# Mutating an antibody Fv against the toxin RelE

The target is the addiction module toxin RelE from the Terrabacteria group, possibly a single domain of it.

Target sequence: MPEFQLVPSKRFEDDFRELPKKIQSQVLKALDRIKTDPYHGQKLRGVKIGQYRYRVGDYRIRYDIERLAIYLHVVRHRSEVYRK

Starting Fv, with the heavy chain (HC) and light chain (LC) each numbered sequentially: VH: QVQLVQSGAEVKKPGASVKVSCKASGYDFTSSYMNWVRQAPGQGLEWMGEINISNGKTYYDEKFQGRVTMTRDTSISTAYMELSRLRSDDTAVYYCARSTFLDGFSLDYWGQGTTVTVSS VL: DIQMTQSPSFLSASVGDRVTITCRASQSVDIYLAWYQQKPEKAPKRLIYKISSLSSGVPSRFSGSGSGTEFTLTISSLQPEDFATYYCQQRESKPQTFGQGTKLEIK

Here is the predicted structure of the unmutated complex.
């Protein structure tokens, strides 16, 4: 059975390390769920990168799916979505 | 394929130092930690410390503070552990083992081990 | 430092048996609990990480459970290749610590 692989960007890793410790553990649990069924995430329209969004409390994981690879781009507080 | 290959067995006298190498292949070396774990004959596993490969920062178990040095050379994808002022109770198999944040920093791949024997 | 205590230290069992090994932490380790298998003269092999996630290539007869300070590794139907020493490890805080090990022997 083919298995999806998580591919974090360096930016995703940097974002993760800045998270509160409790949020870090919740994100790691969410990554297991994303790996199991990456299409369960919310697909966003009108974006080129990070077309899928997965909610972890007040934080959002953005990723893309390419064949059996899940490219993790960022994990940010929902208030930071509007920052330029 | 992820592979960790360690340097060969060493025989040392008390008071000497040993430096064990661990060459990594099959993954982005700089996106990981390297851990060192030892096992004395007939005993359990003992974590010695880690090095963040990306920035070279280390953390050592207090038992080894002042005697252990962990380094890396990213140009040849190799991590090193040096243990000084060796004693007979440092006789053990020394393992390198990789960890990453994705797996909760568990030790997903291990080197084959390096036997270090310290005898007078 | 977080102390990890395994029980039992030695376990004798037969092929086909259901085997449970427990690991107790002196304080909460959140999700940062892993299990390793080690056969004589070999490096350890990770079986389970984050309490219950099965490593790639590990048979489904292995499972992990628990939370907080109490964790179990279960082998649902023991096979000849499962006779080994098993270690738990926490990574919640440094120094990372292992349990003392459980040697599983054939009866």
């Amino acid at each position: 059975m083919p298995e999806f692989q998580l591919v974090p960007s360096k930016r995703f890793e940097d974002d993760f390390r800045e998270l509160p410790k409790k949020i870090q553990s919740q994100v790691l649990k969410a990554l297991d769920r994303i790996k199991t069924d990456p299409y369960h995430g919310q697909k966003l329209r009108g974006v080129k990168i990070g077309q899928y969004r997965y909610r972890v409390g007040d934080y959002r994981i953005r990723y893309d799916i390419e064949r059996l690879a899940i490219y993790l781009h960022v994990v940010r507080h929902r208030s930071e979505v509007y920052r330029k | 394929q992820v592979q960790l290959v360690q340097s060969g067995a060493e025989v040392k006298k008390p008071g000497a130092s040993v430096k064990v190498s661990c060459k990594a292949s099959g993954y982005d070396f700089t996106s990981s930690y390297m851990n060192w774990v030892r096992q004395a004959p007939g005993q359990g596993l003992e974590w010695m410390g880690e090095i963040n490969i990306s920035n070279g920062k280390t953390y050592y178990d207090e038992k080894f503070q002042g005697r252990v040095t962990m380094t890396r050379d990213t140009s040849i994808s190799t991590a090193y552990m040096e243990l000084s002022r060796l004693r007979s109770d440092d006789t053990a198999v020394y393992y390198c083992a990789r960890s990453t944040f994705l797996d909760g920093f568990s030790l997903d791949y291990w080197g084959q081990g390096t036997t270090v024997t310290v005898s007078s | 430092d977080i102390q990890m205590t395994q029980s039992p230290s030695f376990l004798s069992a037969s092929v086909g048996d259901r085997v449970t090994i427990t690991c107790r932490a002196s304080q909460s380790v959140d999700i940062y609990l892993a299990w390793y298998q080690q056969k004589p003269e070999k490096a350890p092999k990770r079986l389970i990480y984050k309490i219950s996630s099965l490593s790639s290539g590990v048979p489904s007869r292995f499972s992990g459970s628990g939370s907080g300070t109490e964790f179990t590794l279960t082998i649902s139907s023991l096979q000849p290749e499962d006779f080994a020493t098993y270690y738990c490890q926490q990574r919640e805080s440094k120094p990372q610590t292992f349990g003392q090990g459980t040697k599983l022997e054939i009866k």

All structures and binding changes here are computed predictions, not lab measurements.

## 1. LC Ser56Val

Predicted binding is essentially unchanged by LC Ser56Val. This CDR-L2 position only grazes target Glu3 with either side chain, so valine probably finds little surface to bury. The starting Fv remains the best design so far.

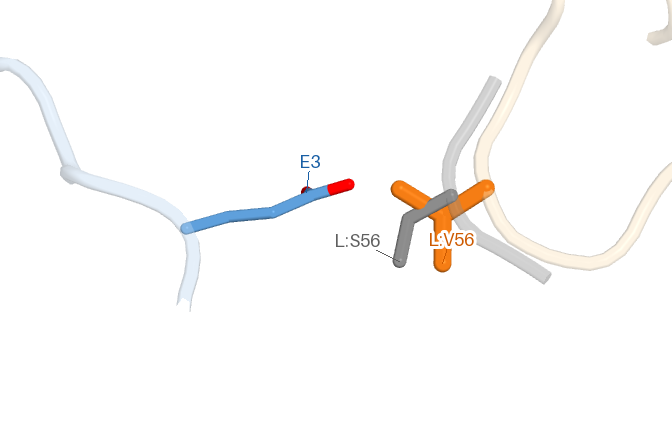
LC Ser56Val beside target Glu3, with the old side chain in gray, the new one in orange and the target in blue. Each close-up shows one of several predicted models, with close polar atoms joined by dashes; some don't hold up in repeat predictions, and the text doesn't count them.

## 2. HC Phe101Arg and HC Leu102Ile

With HC Phe101Arg and HC Leu102Ile, computed binding goes down sharply. The original CDR-H3 pair covers a largely nonpolar patch: HC Phe101 lies against target Pro8, Phe12, Glu13 and Phe16, and HC Leu102 against target Leu6 and Pro8.

The mutant cannot be placed reliably on RelE. Burying a charged arginine in that patch is a plausible cause, though the isoleucine may contribute. Both mutations are dropped.

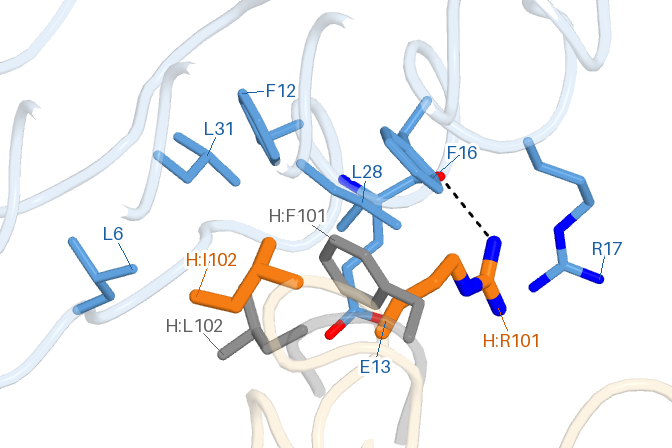
HC Phe101Arg and HC Leu102Ile, with target residues including Leu6, Phe12, Glu13 and Phe16.

## 3. LC Tyr32Glu and LC Lys50Tyr

The combination of LC Tyr32Glu and LC Lys50Tyr underperforms badly in silico and is not kept. Beforehand, LC Tyr32 rests on target Leu28, while LC Lys50 hydrogen-bonds to that leucine's backbone and forms a salt bridge with target Asp32. There is no dependable model of the new contacts, but giving up both an aromatic surface and a charge pair could account for the drop.

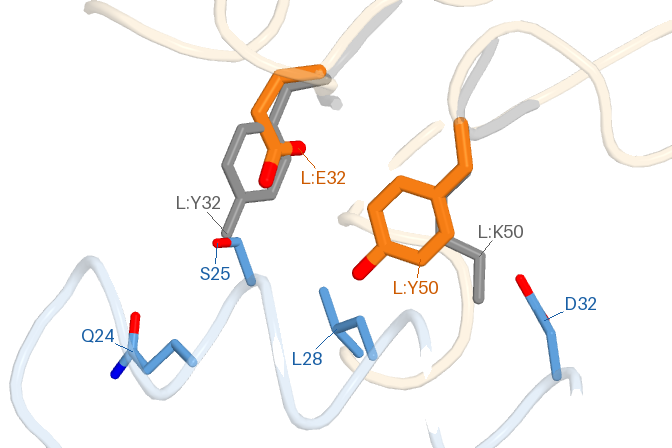
LC Tyr32Glu and LC Lys50Tyr overlaid on the earlier design's pose, near target Gln24, Ser25, Leu28 and Asp32.

## 4. HC Phe101Val and LC Ile31Pro

HC Phe101Val together with LC Ile31Pro is expected to reduce affinity greatly. One mutation shrinks the side chain facing target Phe12 and Phe16. The other replaces an isoleucine that lies along target Ser25, Leu28 and Lys29.

Proline restricts the backbone and might distort CDR-L1, but the bound arrangement is too uncertain to show this, and the two effects cannot be separated here. Neither mutation is retained.

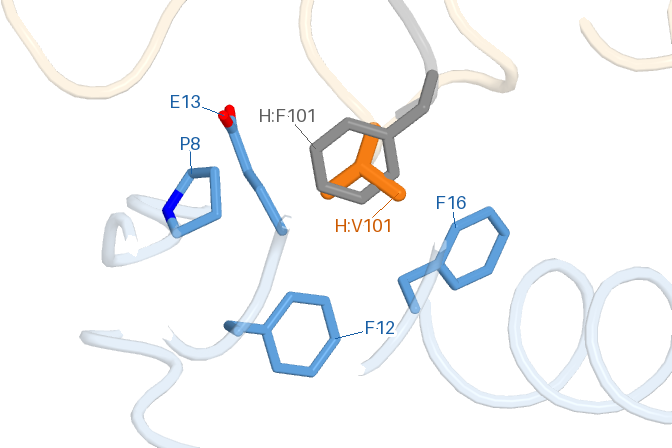
HC Phe101Val with target Pro8, Phe12, Glu13 and Phe16.

## 5. HC Tyr33Lys and HC Phe101Leu

When HC Tyr33Lys is paired with HC Phe101Leu, the modelled interface deteriorates. HC Tyr33 leans on target Arg17 and hydrogen-bonds to it, whereas lysine makes no lasting contact, perhaps because the two positive charges repel. HC Leu101 still reaches target Phe16 but gives up Pro8, Phe12 and Glu13. Either loss could matter, and the starting Fv stays ahead.

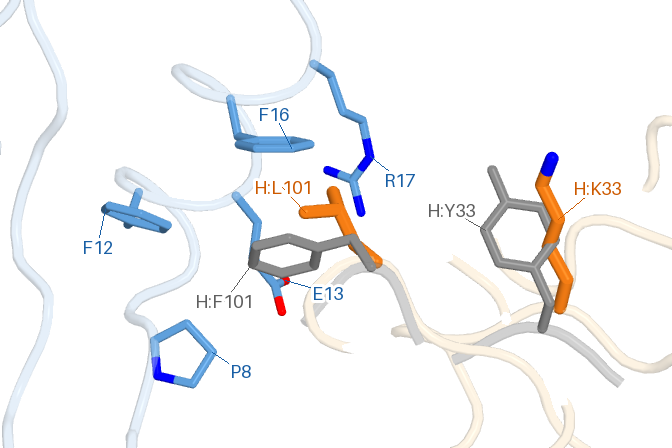
HC Tyr33Lys and HC Phe101Leu with target Pro8, Phe12, Glu13, Phe16 and Arg17.

## 6. LC Tyr32Phe and LC Glu92Gln

With LC Tyr32Phe and LC Glu92Gln, predicted binding is improved. Where the tyrosine touched only target Leu28, phenylalanine spreads across Lys21, Ser25 and Leu28. LC Gln92 merely brushes target Lys21, losing the glutamate's salt bridge and backbone hydrogen bond.

Elsewhere, the LC Arg91 backbone picks up target Lys21, LC Asp30 pairs with target Lys29, and HC Ser54 hydrogen-bonds to target Arg17. LC Lys50 loses its bond to the target Leu28 backbone. Removing the hydroxyl may let the ring settle against the helix, although neither mutation is tested alone. This mutant becomes the best design so far.

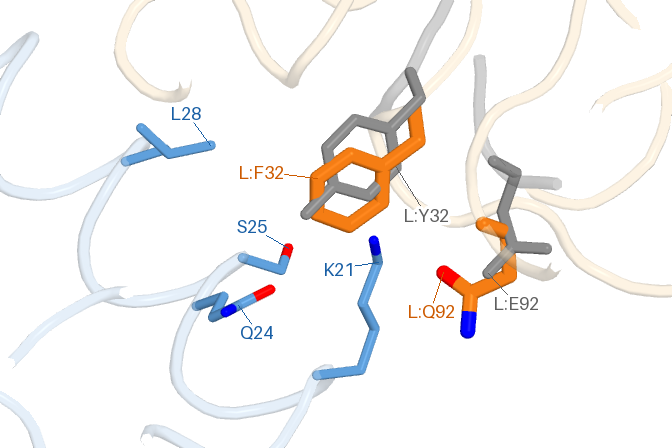
LC Tyr32Phe and LC Glu92Gln with target Lys21, Gln24, Ser25 and Leu28.

## 7. HC Asn52Glu

HC Asn52Glu leaves computed binding about level. In CDR-H2, the asparagine's hydrogen bond to target Arg17 gives way to a salt bridge and packing against the same residue. The cost of stripping water from a new charge may cancel the benefit of pairing it. Asparagine stays.

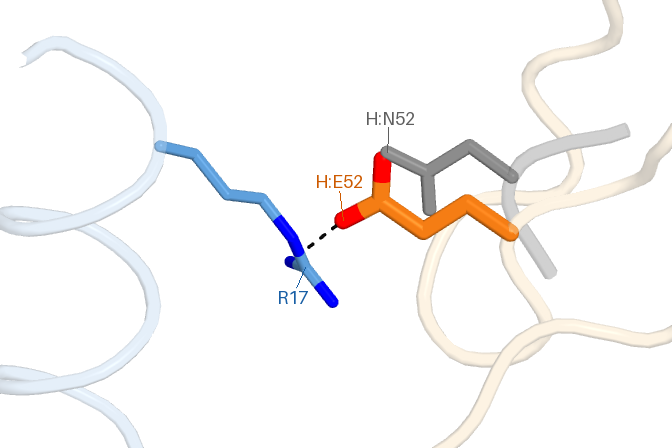
HC Asn52Glu next to target Arg17.

## 8. HC Gly104Ser and LC Asp30Leu

Combining HC Gly104Ser with LC Asp30Leu strongly reduces predicted binding, and neither is carried forward. LC Asp30 hydrogen-bonds to target Ser25 and forms a salt bridge with target Lys29, and leucine can do neither. HC Gly104 sits just within reach of target Leu28, where adding a side chain could crowd the site or alter the loop. With no trustworthy complex for the mutant, both explanations remain tentative.

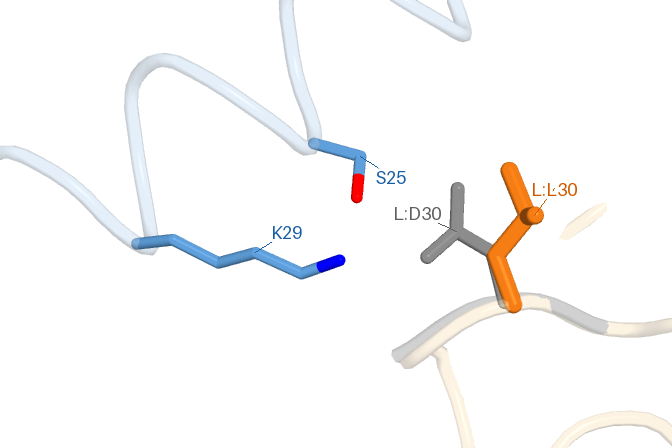
LC Asp30Leu superimposed on the earlier design's pose, with target Ser25 and Lys29.

## 9. LC Lys50Gln

LC Lys50Gln underperforms in silico. Glutamine keeps the packing against target Leu28 but loses the salt bridge to target Asp32. As this is a single mutation, it is good evidence that the positive charge contributes in the model. Lysine is retained.

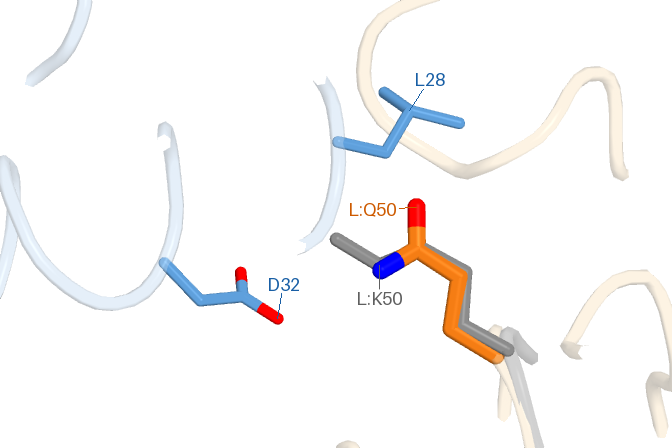
LC Lys50Gln with target Leu28 and Asp32.

## 10. HC Phe105Val and LC Asp30Glu

After HC Phe105Val and LC Asp30Glu, computed binding falls steeply, so the pair is discarded. No clear binding mode emerges for the mutant. Valine may be too short to replace the ring's contact with target Phe16. Glutamate preserves the charge, but its extra methylene could misalign the interactions with target Ser25 and Lys29.

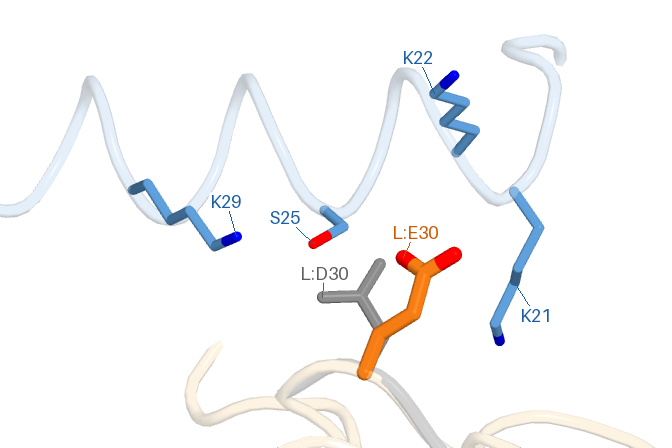
LC Asp30Glu placed on the earlier design's pose, near target Lys21, Lys22, Ser25 and Lys29.

## 11. HC Phe105Tyr and LC Ile31Phe

HC Phe105Tyr plus LC Ile31Phe makes the modelled interface deteriorate severely. The first adds a hydroxyl to the ring touching target Phe16, and the second puts a bulky ring where isoleucine meets target Ser25, Leu28 and Lys29. Crowding is a reasonable guess, but the mutant's placement is too uncertain to confirm it. Both are set aside.

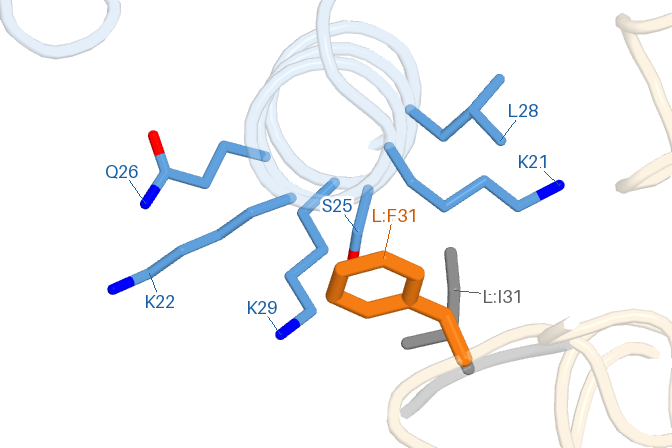
LC Ile31Phe overlaid on the earlier design's pose, with target residues including Ser25, Leu28 and Lys29.

## 12. HC Phe101Ile

HC Phe101Ile is expected to enhance affinity. Isoleucine lets go of target Pro8 while holding Phe12, Glu13 and Phe16. HC Asp28 gains a salt bridge to target Lys10, and both HC Phe105 and LC Phe32 now reach target Gln24, although HC Ser54 loses its bond to target Arg17.

A more compact hydrophobic side chain may allow the neighbouring loops to seat better. This is now the best design so far.

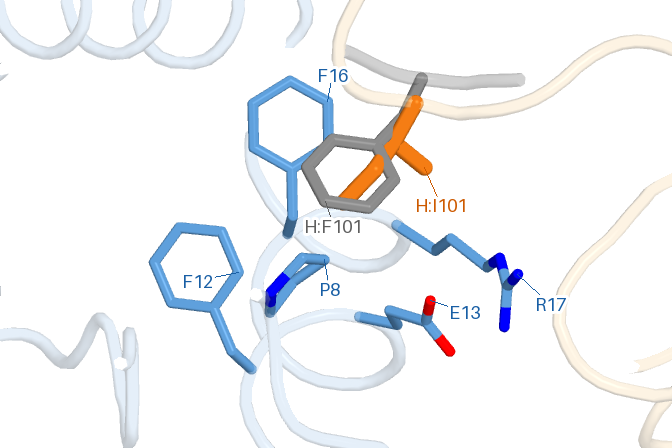
HC Phe101Ile with target Pro8, Phe12, Glu13, Phe16 and Arg17.

## 13. HC Ile101Trp

With HC Ile101Trp, predicted binding is reduced. Locally, tryptophan does more, touching target Pro8, Phe12, Glu13, Phe16, Leu28 and Leu31 and hydrogen-bonding to Glu13. However, CDR-H1 loses the links from HC Asp28 and HC Thr30 to target Lys10, and from HC Ser31 to target Glu13.

The large ring seems to gain its contacts at the expense of the adjacent loop, which is why it pays to look beyond the mutated residue. Isoleucine stays.

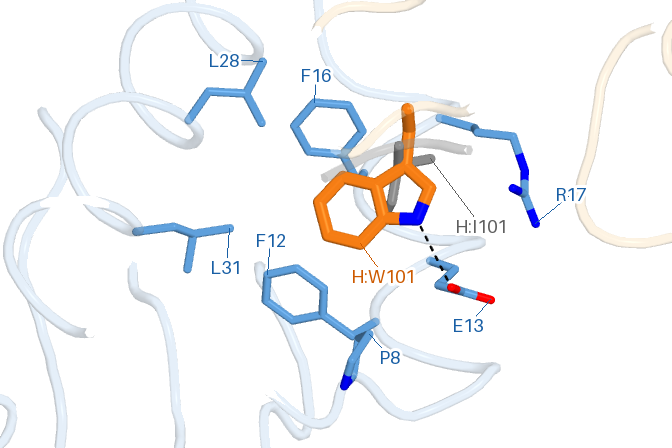
HC Ile101Trp among target residues including Phe12, Glu13, Phe16, Leu28 and Leu31.

## 14. HC Tyr33Asp and LC Arg91Ser

The mutant carrying HC Tyr33Asp and LC Arg91Ser outperforms in silico. HC Asp33 forms a salt bridge with target Arg17, where the tyrosine by now offered only packing. LC Ser91 keeps the hydrogen bond to target Lys21, which uses the binder's backbone. HC Ile101 also gains contact with target Arg17, while HC Phe105 loses target Gln24 and LC Ile31 loses target Lys29.

Both mutations make the binder less positive against a surface rich in lysine and arginine, so either could help. Both join the best design so far.

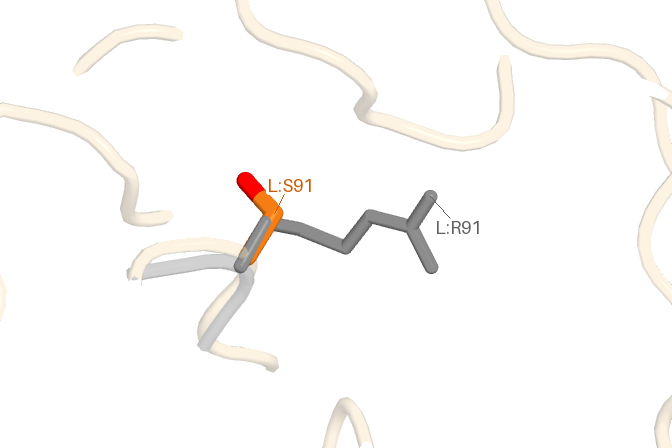
LC Arg91Ser, with no target residue near enough to be drawn.

## 15. LC Phe32Leu

Computed binding goes down with LC Phe32Leu. Phenylalanine spans target Lys21, Gln24, Ser25 and Leu28, whereas leucine only skims the last two. LC Asp30 also loses its bond to target Ser25, and LC Ile31 trades target Ser25 and Leu28 for Lys29. The broad ring appears to help position the whole CDR-L1 loop on the helix, and it is kept.

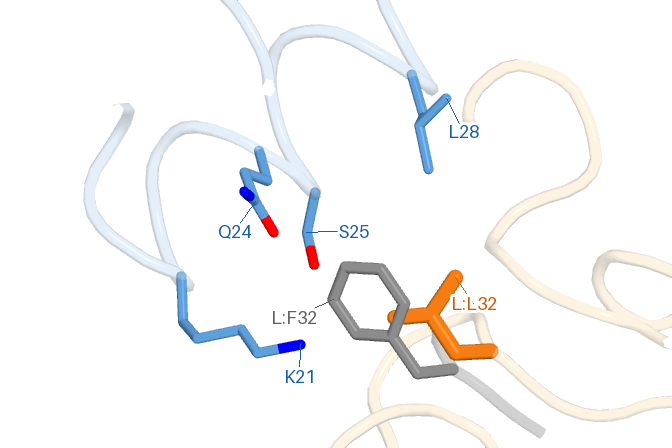
LC Phe32Leu with target Lys21, Gln24, Ser25 and Leu28.

## 16. LC Ile31Leu and LC Phe32Tyr

Together, LC Ile31Leu and LC Phe32Tyr are expected to reduce affinity. The leucine keeps target Ser25 and Leu28 and adds Lys29. The tyrosine gains a hydrogen bond to the target Ser25 backbone but loses Gln24, and LC Ser91 no longer bonds to target Lys21.

Accommodating the hydroxyl may shift the ring unfavorably, which would agree with mutant 6, but the leucine could also be responsible. Neither is adopted.

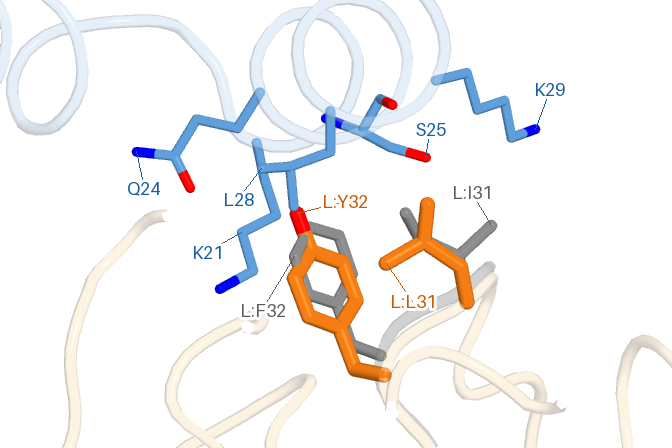
LC Ile31Leu and LC Phe32Tyr with target Lys21, Gln24, Ser25, Leu28 and Lys29.

## 17. HC Ile101Val and LC Leu33Phe

With HC Ile101Val and LC Leu33Phe, predicted binding is about the same. Valine loses target Phe12 but keeps Glu13, Phe16 and Arg17, and LC position 33 has no consistent target contact before or after. New packing of HC Leu102 against target Leu6 and of LC Ile31 against target Lys29 may compensate.

Tolerance of valine here casts suspicion on the proline in mutant 4, though the backgrounds differ. The best design so far stands.

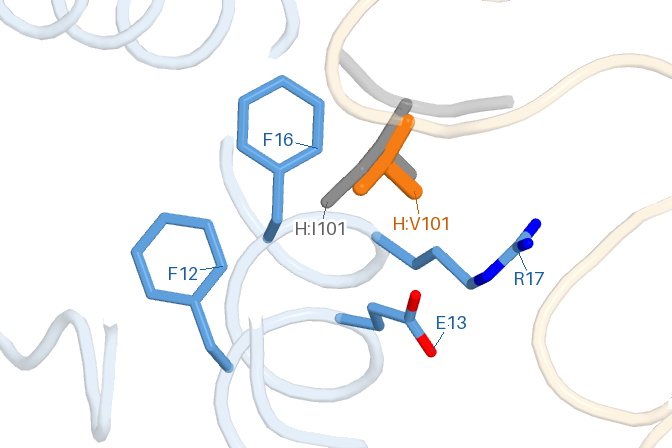
HC Ile101Val with target Phe12, Glu13, Phe16 and Arg17.

## 18. HC Phe105Tyr and LC Phe32Trp

HC Phe105Tyr with LC Phe32Trp performs comparably in silico and is not carried forward. The tyrosine stays against target Phe16 and adds a hydrogen bond to target Gln24, while tryptophan covers the same target residues as phenylalanine. This suggests that LC Ile31Phe was the larger problem in mutant 11, again allowing for the changed background.

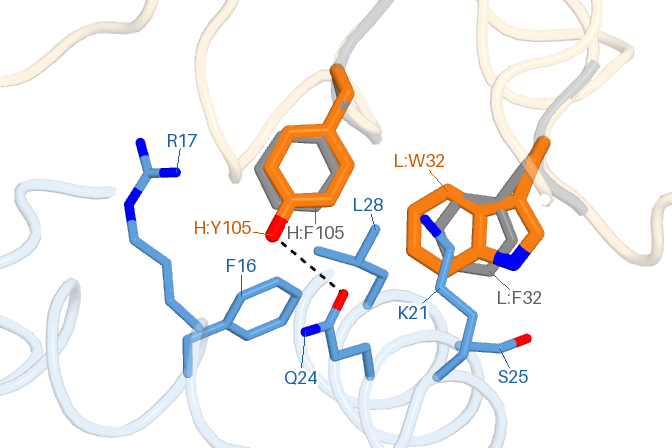
HC Phe105Tyr and LC Phe32Trp with target Phe16, Arg17, Lys21, Gln24, Ser25 and Leu28.

## The best design overall

Mutant 14 ranks best, with predicted binding far above that of the starting Fv. It carries HC Tyr33Asp, HC Phe101Ile, LC Tyr32Phe, LC Arg91Ser and LC Glu92Gln, and its interface is modelled with confidence.

Final sequence: VH: QVQLVQSGAEVKKPGASVKVSCKASGYDFTSSDMNWVRQAPGQGLEWMGEINISNGKTYYDEKFQGRVTMTRDTSISTAYMELSRLRSDDTAVYYCARSTILDGFSLDYWGQGTTVTVSS VL: DIQMTQSPSFLSASVGDRVTITCRASQSVDIFLAWYQQKPEKAPKRLIYKISSLSSGVPSRFSGSGSGTEFTLTISSLQPEDFATYYCQQSQSKPQTFGQGTKLEIK

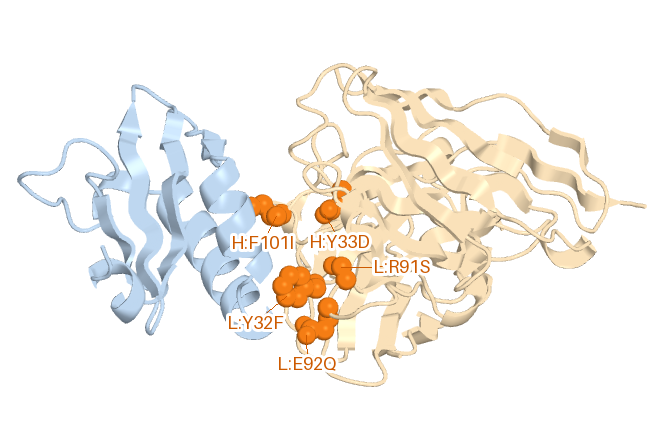
The whole final complex, with the target in pale blue, the binder in pale orange and side chains that differ from the start as orange spheres.

## What RelE wants from a binder

On the target helix bearing Phe12, Glu13 and Phe16, the predictions favor a compact, beta-branched hydrophobic residue at HC 101. Isoleucine beats both phenylalanine and tryptophan, and valine appears tolerable. Beside it, HC Leu102 covers target Pro8, and an aromatic ring at HC 105 meets target Phe16.

Along target Lys21 to Leu28, they favor an aromatic ring at LC 32, with isoleucine at LC 31. Phenylalanine is the best supported ring, tryptophan may serve, and tyrosine is more doubtful.

Around these patches, the preferred design matches the target's charges: HC Asp28 with Lys10, HC Asp33 with Arg17, LC Asp30 with Lys29, and LC Lys50 with Asp32. An additional acid facing target Arg17 from HC 52 brings no clear predicted gain in the background tested.

The clearest things to avoid, judging from single mutations, are tryptophan at HC 101, leucine at LC 32 and loss of the charge at LC 50. The predictions also warn against positive charges at HC 33 or HC 101, proline or phenylalanine at LC 31, and replacing LC Asp30, although that evidence comes only from double mutants.